# Side-chain substitutions in a minibinder against a bacterial subunit E domain protein

A leucine near the end of a helix stands out among the many charged and polar residues of the site examined here. It belongs to the target, a bacterial formylmethanofuran dehydrogenase subunit E domain-containing protein.

Target sequence: MKLSLEEAEKFHGHLGPYLVIGMRIGEYAMEQLGITPYFGLKVEVECPPKPPVRCLVDGLQLVTGATYGKANILVKEQNKHVRVKITNTKNNREIQIELHPDIPIKIERWYQEMSEKKVVQNILAMDTRELFQIVKNQVGE

The starting design is a 64-residue minibinder: SVVDFDEEEFEEFAEESMREIREWKKKNPDAGMLRIMRFANRYLNRMNQKHKQELAERIMEEFR

Predicted complex (target, then binder):
């Protein structure tokens, strides 16, 4: 299924930077694992308990198709980092990704200098390696 | 690495980048904005932040 930014905004109510971050993390992880959305996967998120950062959970649901209703996305609330683990439940291969800790700082600075539309454009255009990193040796790579 | 383009150099690079992105999109008709931007990163990473933002805006406008 091709998910547009307009469809994501419609679901979430707002096209913010953390919604897009969640979408980018989910897309990358699924491509690395070679899996398709909706079934056969599990998403585990560690993130702050409140928006704006928590909004990445919606982006993850939209791209992965893991949902609260299917009980294949779980959120552990904490304030120290943002990490996402996606598991292929058929073979237990997994990838764990951590949002670069300077990203929330950059976003706050950008909001002082530009419109939210421009902040979102910056997140969309950011190189993957600047946005997040893979936690090595989690399982099988 | 980032190239410090003047405005004429930027326009030339941006036009060539857009041509490459259009060609890629034709080969990937189901690609949404996230995949388009991911492909475009090869061009965007060559630019300073101002030019990156300008090119990203053109991409988003053209491929909405």
């Amino acid at each position: 299924m091709k998910l547009s930014l307009e469809e994501a905004e419609k679901f979430h109510g707002h096209l913010g930077p953390y919604l897009v971050i969640g979408m980018r993390i989910g897309e990358y992880a699924m491509e690395q694992l070679g899996i398709t959305p909706y079934f056969g996967l599990k998403v585990e998120v560690e993130c702050p308990p409140k928006p704006p950062v928590r909004c990445l959970v919606d982006g993850l649901q939209l791209v992965t198709g893991a949902t609260y209703g299917k009980a294949n996305i779980l959120v552990k609330e904490q304030n120290k980092h943002v990490r996402v683990k996606i598991t292929n439940t058929k073979n237990n291969r997994e990838i764990q990704i951590e949002l670069h800790p300077d990203i929330p700082i950059k976003i706050e600075r950008w909001y002082q200098e530009m419109s939210e539309k421009k902040v979102v454009q910056n997140i969309l255009a950011m190189d993957t390696r600047e946005l997040f990193q893979i936690v090595k040796n989690q399982v099988g790579e | 690495s980032v190239v410090d383009f003047d405005e004429e150099e930027f326009e030339e690079f941006a036009e060539e980048s857009m041509r490459e992105i259009r060609e890629w999109k034709k080969k990937n008709p189901d690609a949404g904005m996230l995949r388009i931007m991911r492909f475009a990163n090869r061009y965007l990473n060559r630019m300073n932040q101002k030019h990156k933002q300008e090119l990203a805006e053109r991409i988003m406008e053209e491929f909405r």

All structures and effects on binding described here are predicted by computation, not measured.

At the start, the binder's second helix runs across target residues L5, M23, R24, E27 and E31 and reaches the leucine, L124, along with A125 and D127. Its third helix meets target K118, Q121, L124 and A125. Each variant is made from, and compared with, the best design so far, called the baseline. Substitutions are always in the binder.

## Variant 1: R35A and Q49N

R35, in helix 2, grazes target E27, and Q49, in helix 3, grazes target N122. Shortening them to alanine and asparagine is predicted to diminish binding. The variant cannot be placed reliably on the target, and such light contacts do little to explain why. The starting design remains the baseline.

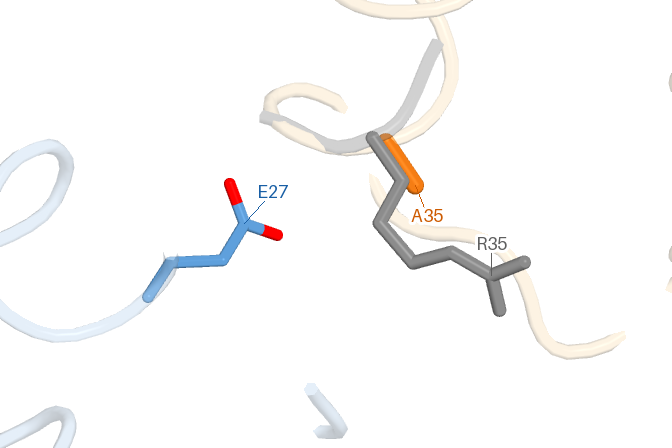
R35A near target E27, with the old side chain in gray, the new in orange and the target in blue. Here and below, any dashes link polar atoms that lie close in one sampled model; the description keeps to bonds found in a majority of the models.

## Variant 2: M37F and M60L

M37, in helix 2, rests on target L124, while M60, in helix 3, touches target Q121 and L124. Phenylalanine and leucine in their places are predicted to boost binding, and both are carried forward. F37 covers L124 and A125, whereas L60 keeps only L124. Better nonpolar packing may outweigh a lost salt bridge between binder E57 and target K118.

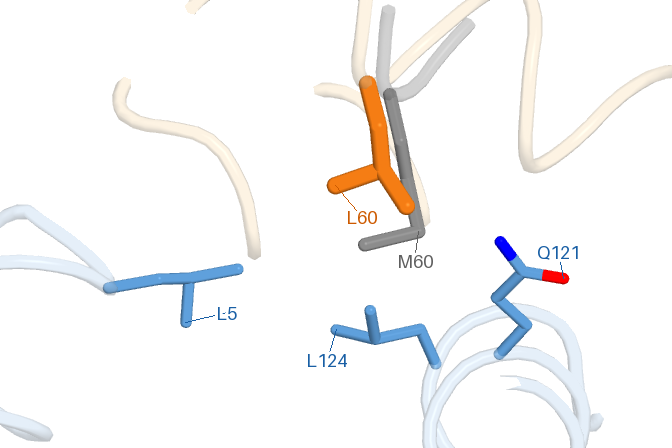
M60L with target L5, Q121 and L124.

## Variant 3: F37W and L44S

Tryptophan replaces F37, which lies on target L124 and A125, and serine replaces L44, a helix 2 contact of A125. The pair is predicted to be severely damaging, and no dependable complex emerges. The larger ring may crowd the patch, or serine may leave it uncovered.

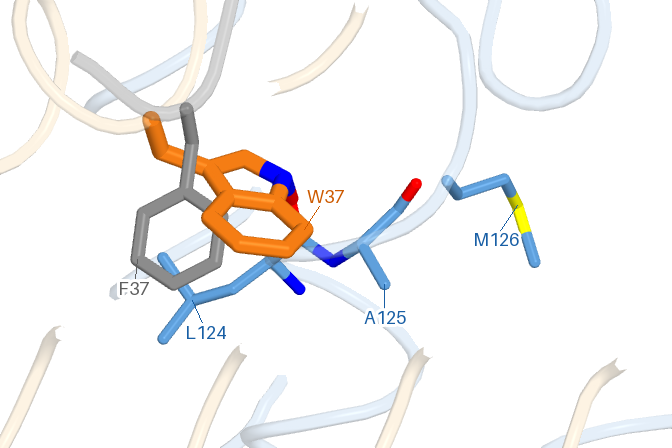
F37W with target L124, A125 and M126.

## Variant 4: R35E and F37M

R35, now lying against target E27, becomes glutamate, and F37, over target L124 and A125, reverts to methionine. Binding is predicted to diminish. E35 forms a salt bridge with target K2 but sits near the like charge of E27, while M37 keeps the ring's partners. Either repulsion or loss of the ring could be responsible.

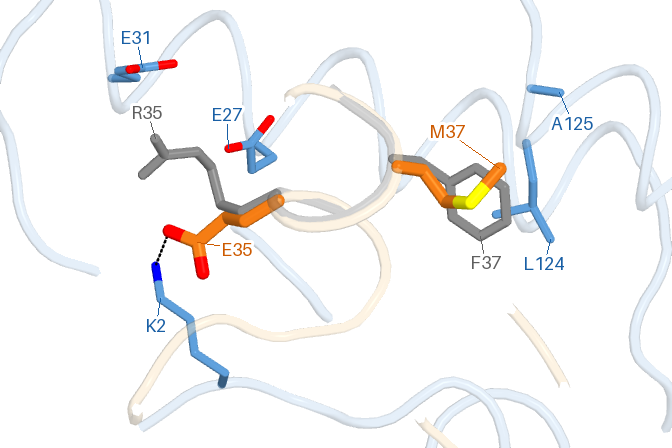
F37M and R35E with target K2, E27, E31, L124 and A125.

## Variant 5: L34D and N41R

In helix 2, L34 nestles against target M23, R24 and E27, and N41 hydrogen-bonds to the backbone of target A125. Introducing aspartate and arginine, respectively, is predicted to diminish binding sharply, leaving the binder's placement uncertain. Burying a carboxylate is probably costly, and arginine may be too long to fit beside the backbone.

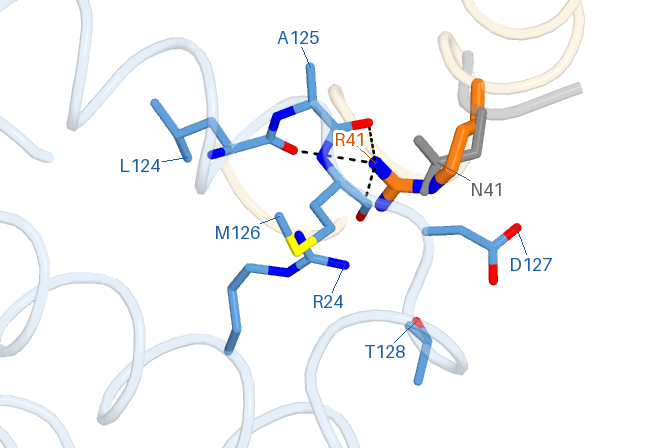
N41R with target R24 and L124 through T128.

## Variant 6: F37M

The only substitution here is methionine for F37, which covers target L124 and A125. It is predicted to be damaging. M37 touches the same pair, but binder N41 loses its hydrogen bond to A125. Although other contacts appear along helix 3, the rigid ring may seat the binder better than a flexible chain does.

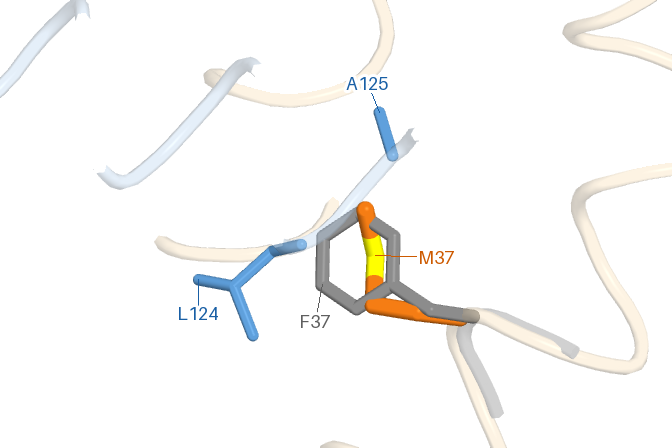
F37M with target L124 and A125.

## Variant 7: N41Q and R64Q

Glutamine replaces both N41, bonded to the backbone of target A125, and the terminal R64, which has no lasting target contact. The combination is predicted to be advantageous and becomes the baseline. Q41 hydrogen-bonds to the backbone of target A125, M126 and D127, while Q64 stays free. The longer amide's reach is a plausible cause, though neither substitution is tested alone.

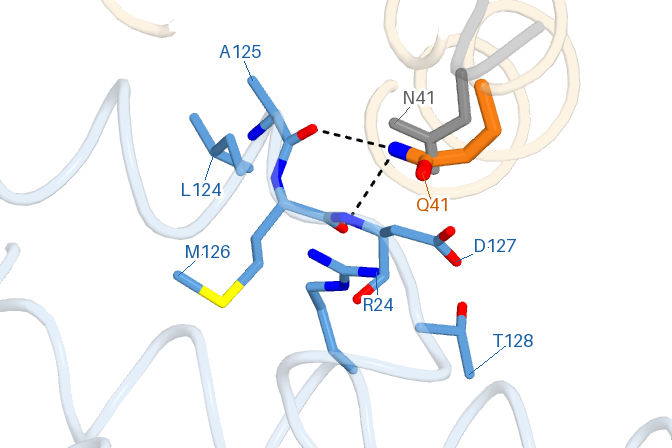
N41Q with target R24 and L124 through T128.

## Variant 8: F37M

With Q41 in place, F37 still rests on target L124 and A125 and is exchanged for methionine. This is predicted to diminish binding. The contact partners do not change and so offer no explanation; the ring's shape and rigidity may be what matters.

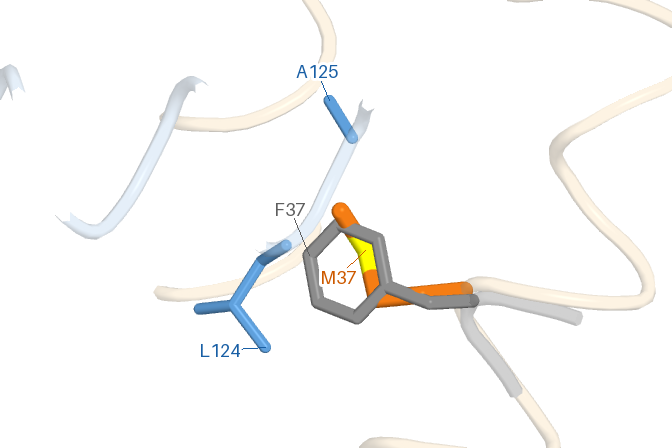
F37M beside target L124 and A125.

## Variant 9: E57Q

E57, in helix 3, brushes target K117, K118 and Q121. Neutralizing it to glutamine is predicted to be tolerated, with essentially no change in binding. Q57 hydrogen-bonds to Q121, perhaps offsetting a lost attraction to the lysines. The baseline keeps E57.

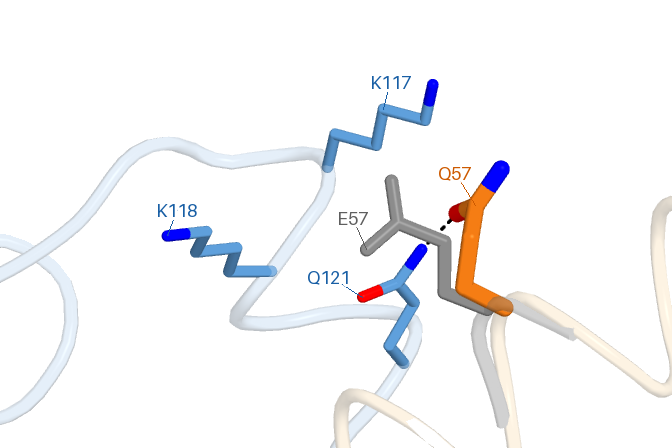
E57Q with target K117, K118 and Q121.

## Variant 10: F37N and Q53Y

Asparagine replaces F37 over target L124 and A125. Tyrosine replaces Q53, a helix 3 residue that touches target K118 and hydrogen-bonds to target N122. Together they are predicted to be highly damaging, with no credible bound arrangement. A small polar group probably suits the nonpolar patch poorly, and tyrosine may add crowding.

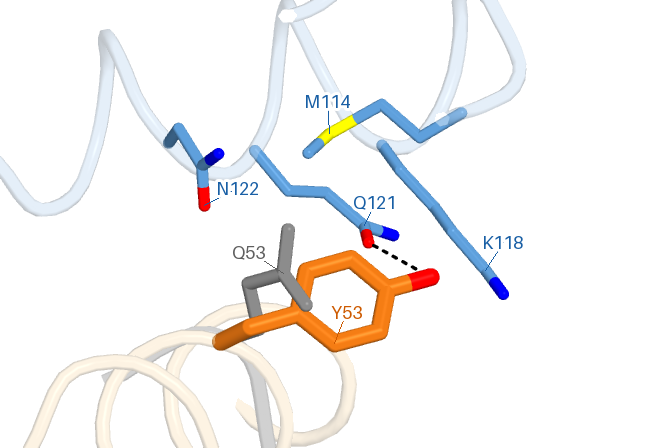
Q53Y with target M114, K118, Q121 and N122.

## Variant 11: M33I

M33, early in helix 2, leans on target L5. Isoleucine here is predicted to boost binding and joins the baseline. I33 keeps that contact, while binder Q49, A56 and Q64 settle against target N122, Q121 and L5, respectively. The stiffer, branched side chain may let the whole binder sit more snugly.

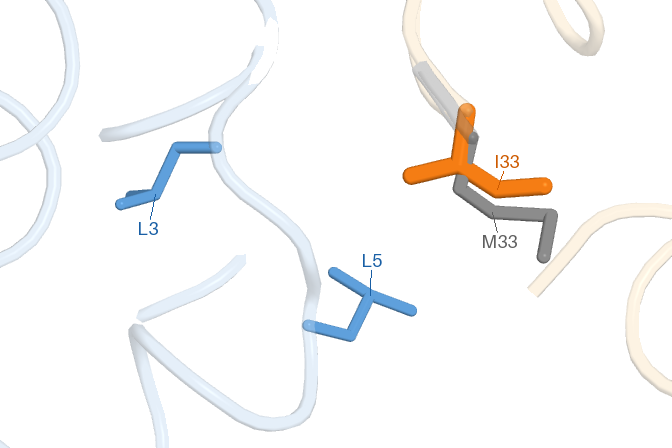
M33I with target L3 and L5.

## Variant 12: F37M and Q64R

F37 now contacts target L124, and Q64 contacts target L5. Restoring the original methionine and arginine is predicted to be damaging. M37 reaches both L124 and A125, but R64 leaves L5, and binder E57 loses a salt bridge to target K117. Given the earlier reversions, removing the ring may be explanation enough.

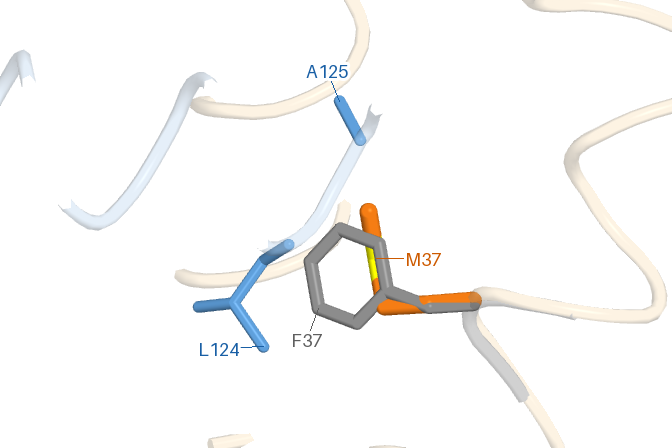
F37M against target L124 and A125.

## Variant 13: K52H and Q53N

In helix 3, K52 skims target A125 and E130, while Q53 lies along target K118 and N122, hydrogen-bonding to the latter. With histidine and asparagine in these positions, binding is predicted to diminish greatly. H52 bonds to the A125 backbone and N53 makes a backbone hydrogen bond with target Q121, but the Q53 contacts vanish and binder L44 leaves A125. Asparagine may be too short to reach N122.

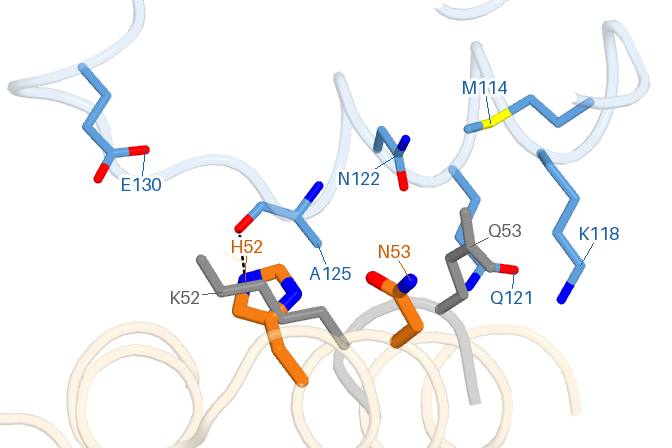
Q53N and K52H with target K118, Q121, N122, A125 and E130.

## Variant 14: A56V

A56, in helix 3, touches only target Q121. Enlarging it to valine is predicted to be advantageous, and the substitution is retained. V56 spans target Q121, L124 and A125, although binder L60 loses L124. The added methyl groups probably fill spare room over the nonpolar patch.

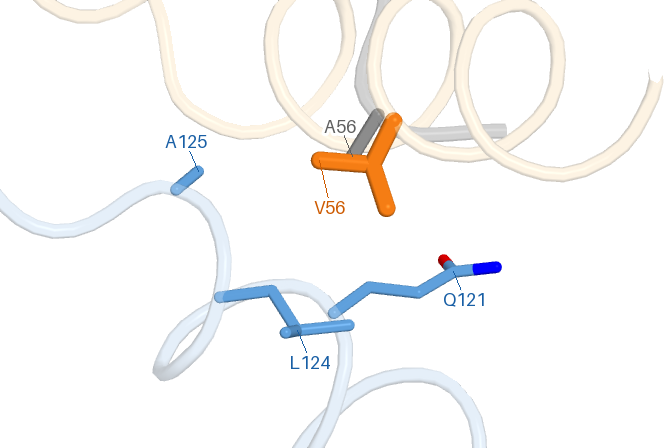
A56V with target Q121, L124 and A125.

## Variant 15: D30L and L34V

D30, a loop residue salt-bridged to target K2, becomes leucine, and L34, against target M23, R24 and E27, becomes valine. These substitutions are predicted to be strongly damaging. L30 hardly reaches target M1 and K2, while V34 keeps all three partners. The lost charge pair may be the cause, though valine could also fill the site less well.

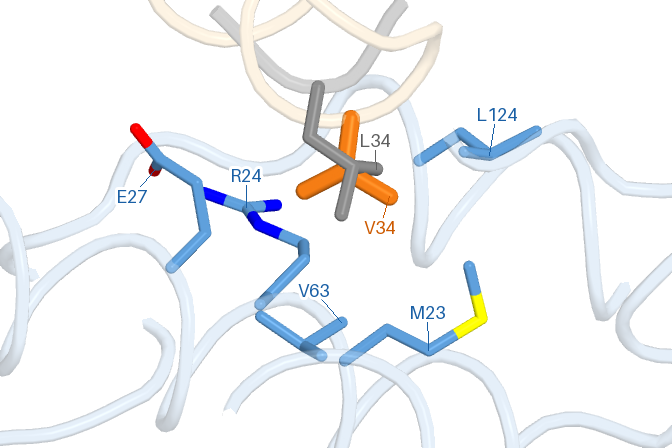
L34V with target M23, R24, E27, V63 and L124.

## Variant 16: K52M

K52 now rests on target A125. Methionine in its place is predicted to diminish binding. M52 touches target N122 as well as A125, but binder Q41 and N45 lose hydrogen bonds to target T128 and D127, respectively. The local gain may shift helix 2 against the target loop.

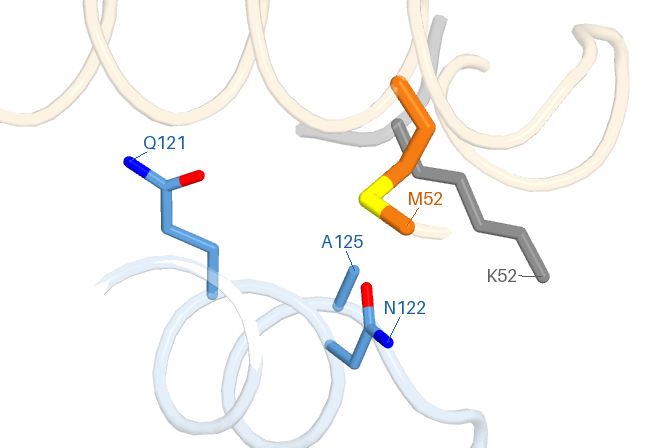
K52M with target Q121, N122 and A125.

## Variant 17: Q41F and E57D

Phenylalanine replaces Q41, which here hydrogen-bonds to target M126 and T128, and aspartate replaces E57, which bonds to target Q121. Binding is predicted to diminish steeply. D57 keeps its hydrogen bond, whereas F41 merely lies against target M126 and D127. The ring's inability to replace the amide's bonds is the likelier cause.

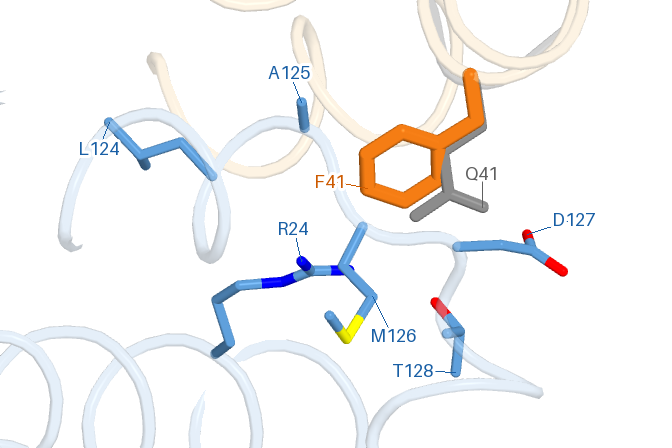
Q41F with target R24 and L124 through T128.

## The design with M33I, M37F, N41Q, A56V, M60L and R64Q

Variant 14 is the best overall and is predicted to bind far better than the starting design.

Final sequence: SVVDFDEEEFEEFAEESMREIREWKKKNPDAGILRIFRFAQRYLNRMNQKHKQELVERILEEFQ

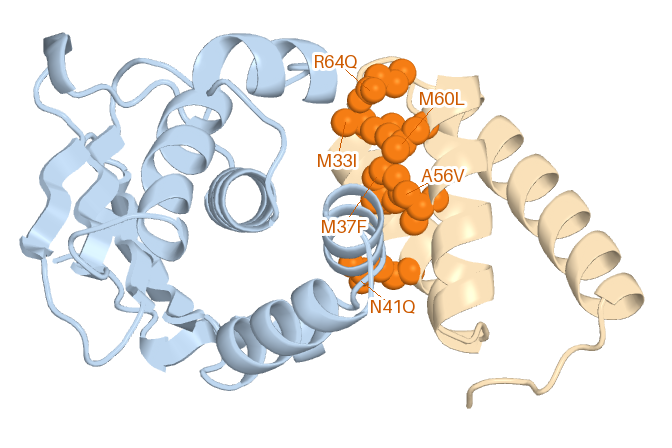
The final complex, with the target in pale blue, the binder in pale orange and side chains that differ from the start as orange spheres.

## What the target wants from a binder

The predictions favor nonpolar cover for target L124 and A125: phenylalanine at binder position 37 and valine at 56, flanked by L44. They also favor isoleucine at 33, against target L5. Single substitutions support the choices at 33, 37 and 56, whereas leucine at 34, against target M23, R24 and E27, is supported only by paired ones.

Around this core, the favored side chains are polar and long enough to reach their partners. Binder Q41 and N45 hydrogen-bond to the target loop from M126 to T128, and binder Q49 and Q53 to target N122. Binder D30 pairs with target K2, while binder R35 and R38 face the acidic patch of target E27 and E31. Position 52 prefers lysine to methionine, and 57 accepts glutamate or glutamine.

The predictions disfavor methionine at 37 and, on the weaker evidence of paired substitutions, tryptophan or asparagine there, charged or smaller residues at 34, serine at 44, arginine or phenylalanine at 41, and replacement of D30 or Q53. Extra packing appears worth avoiding when it costs hydrogen bonds to the target loop.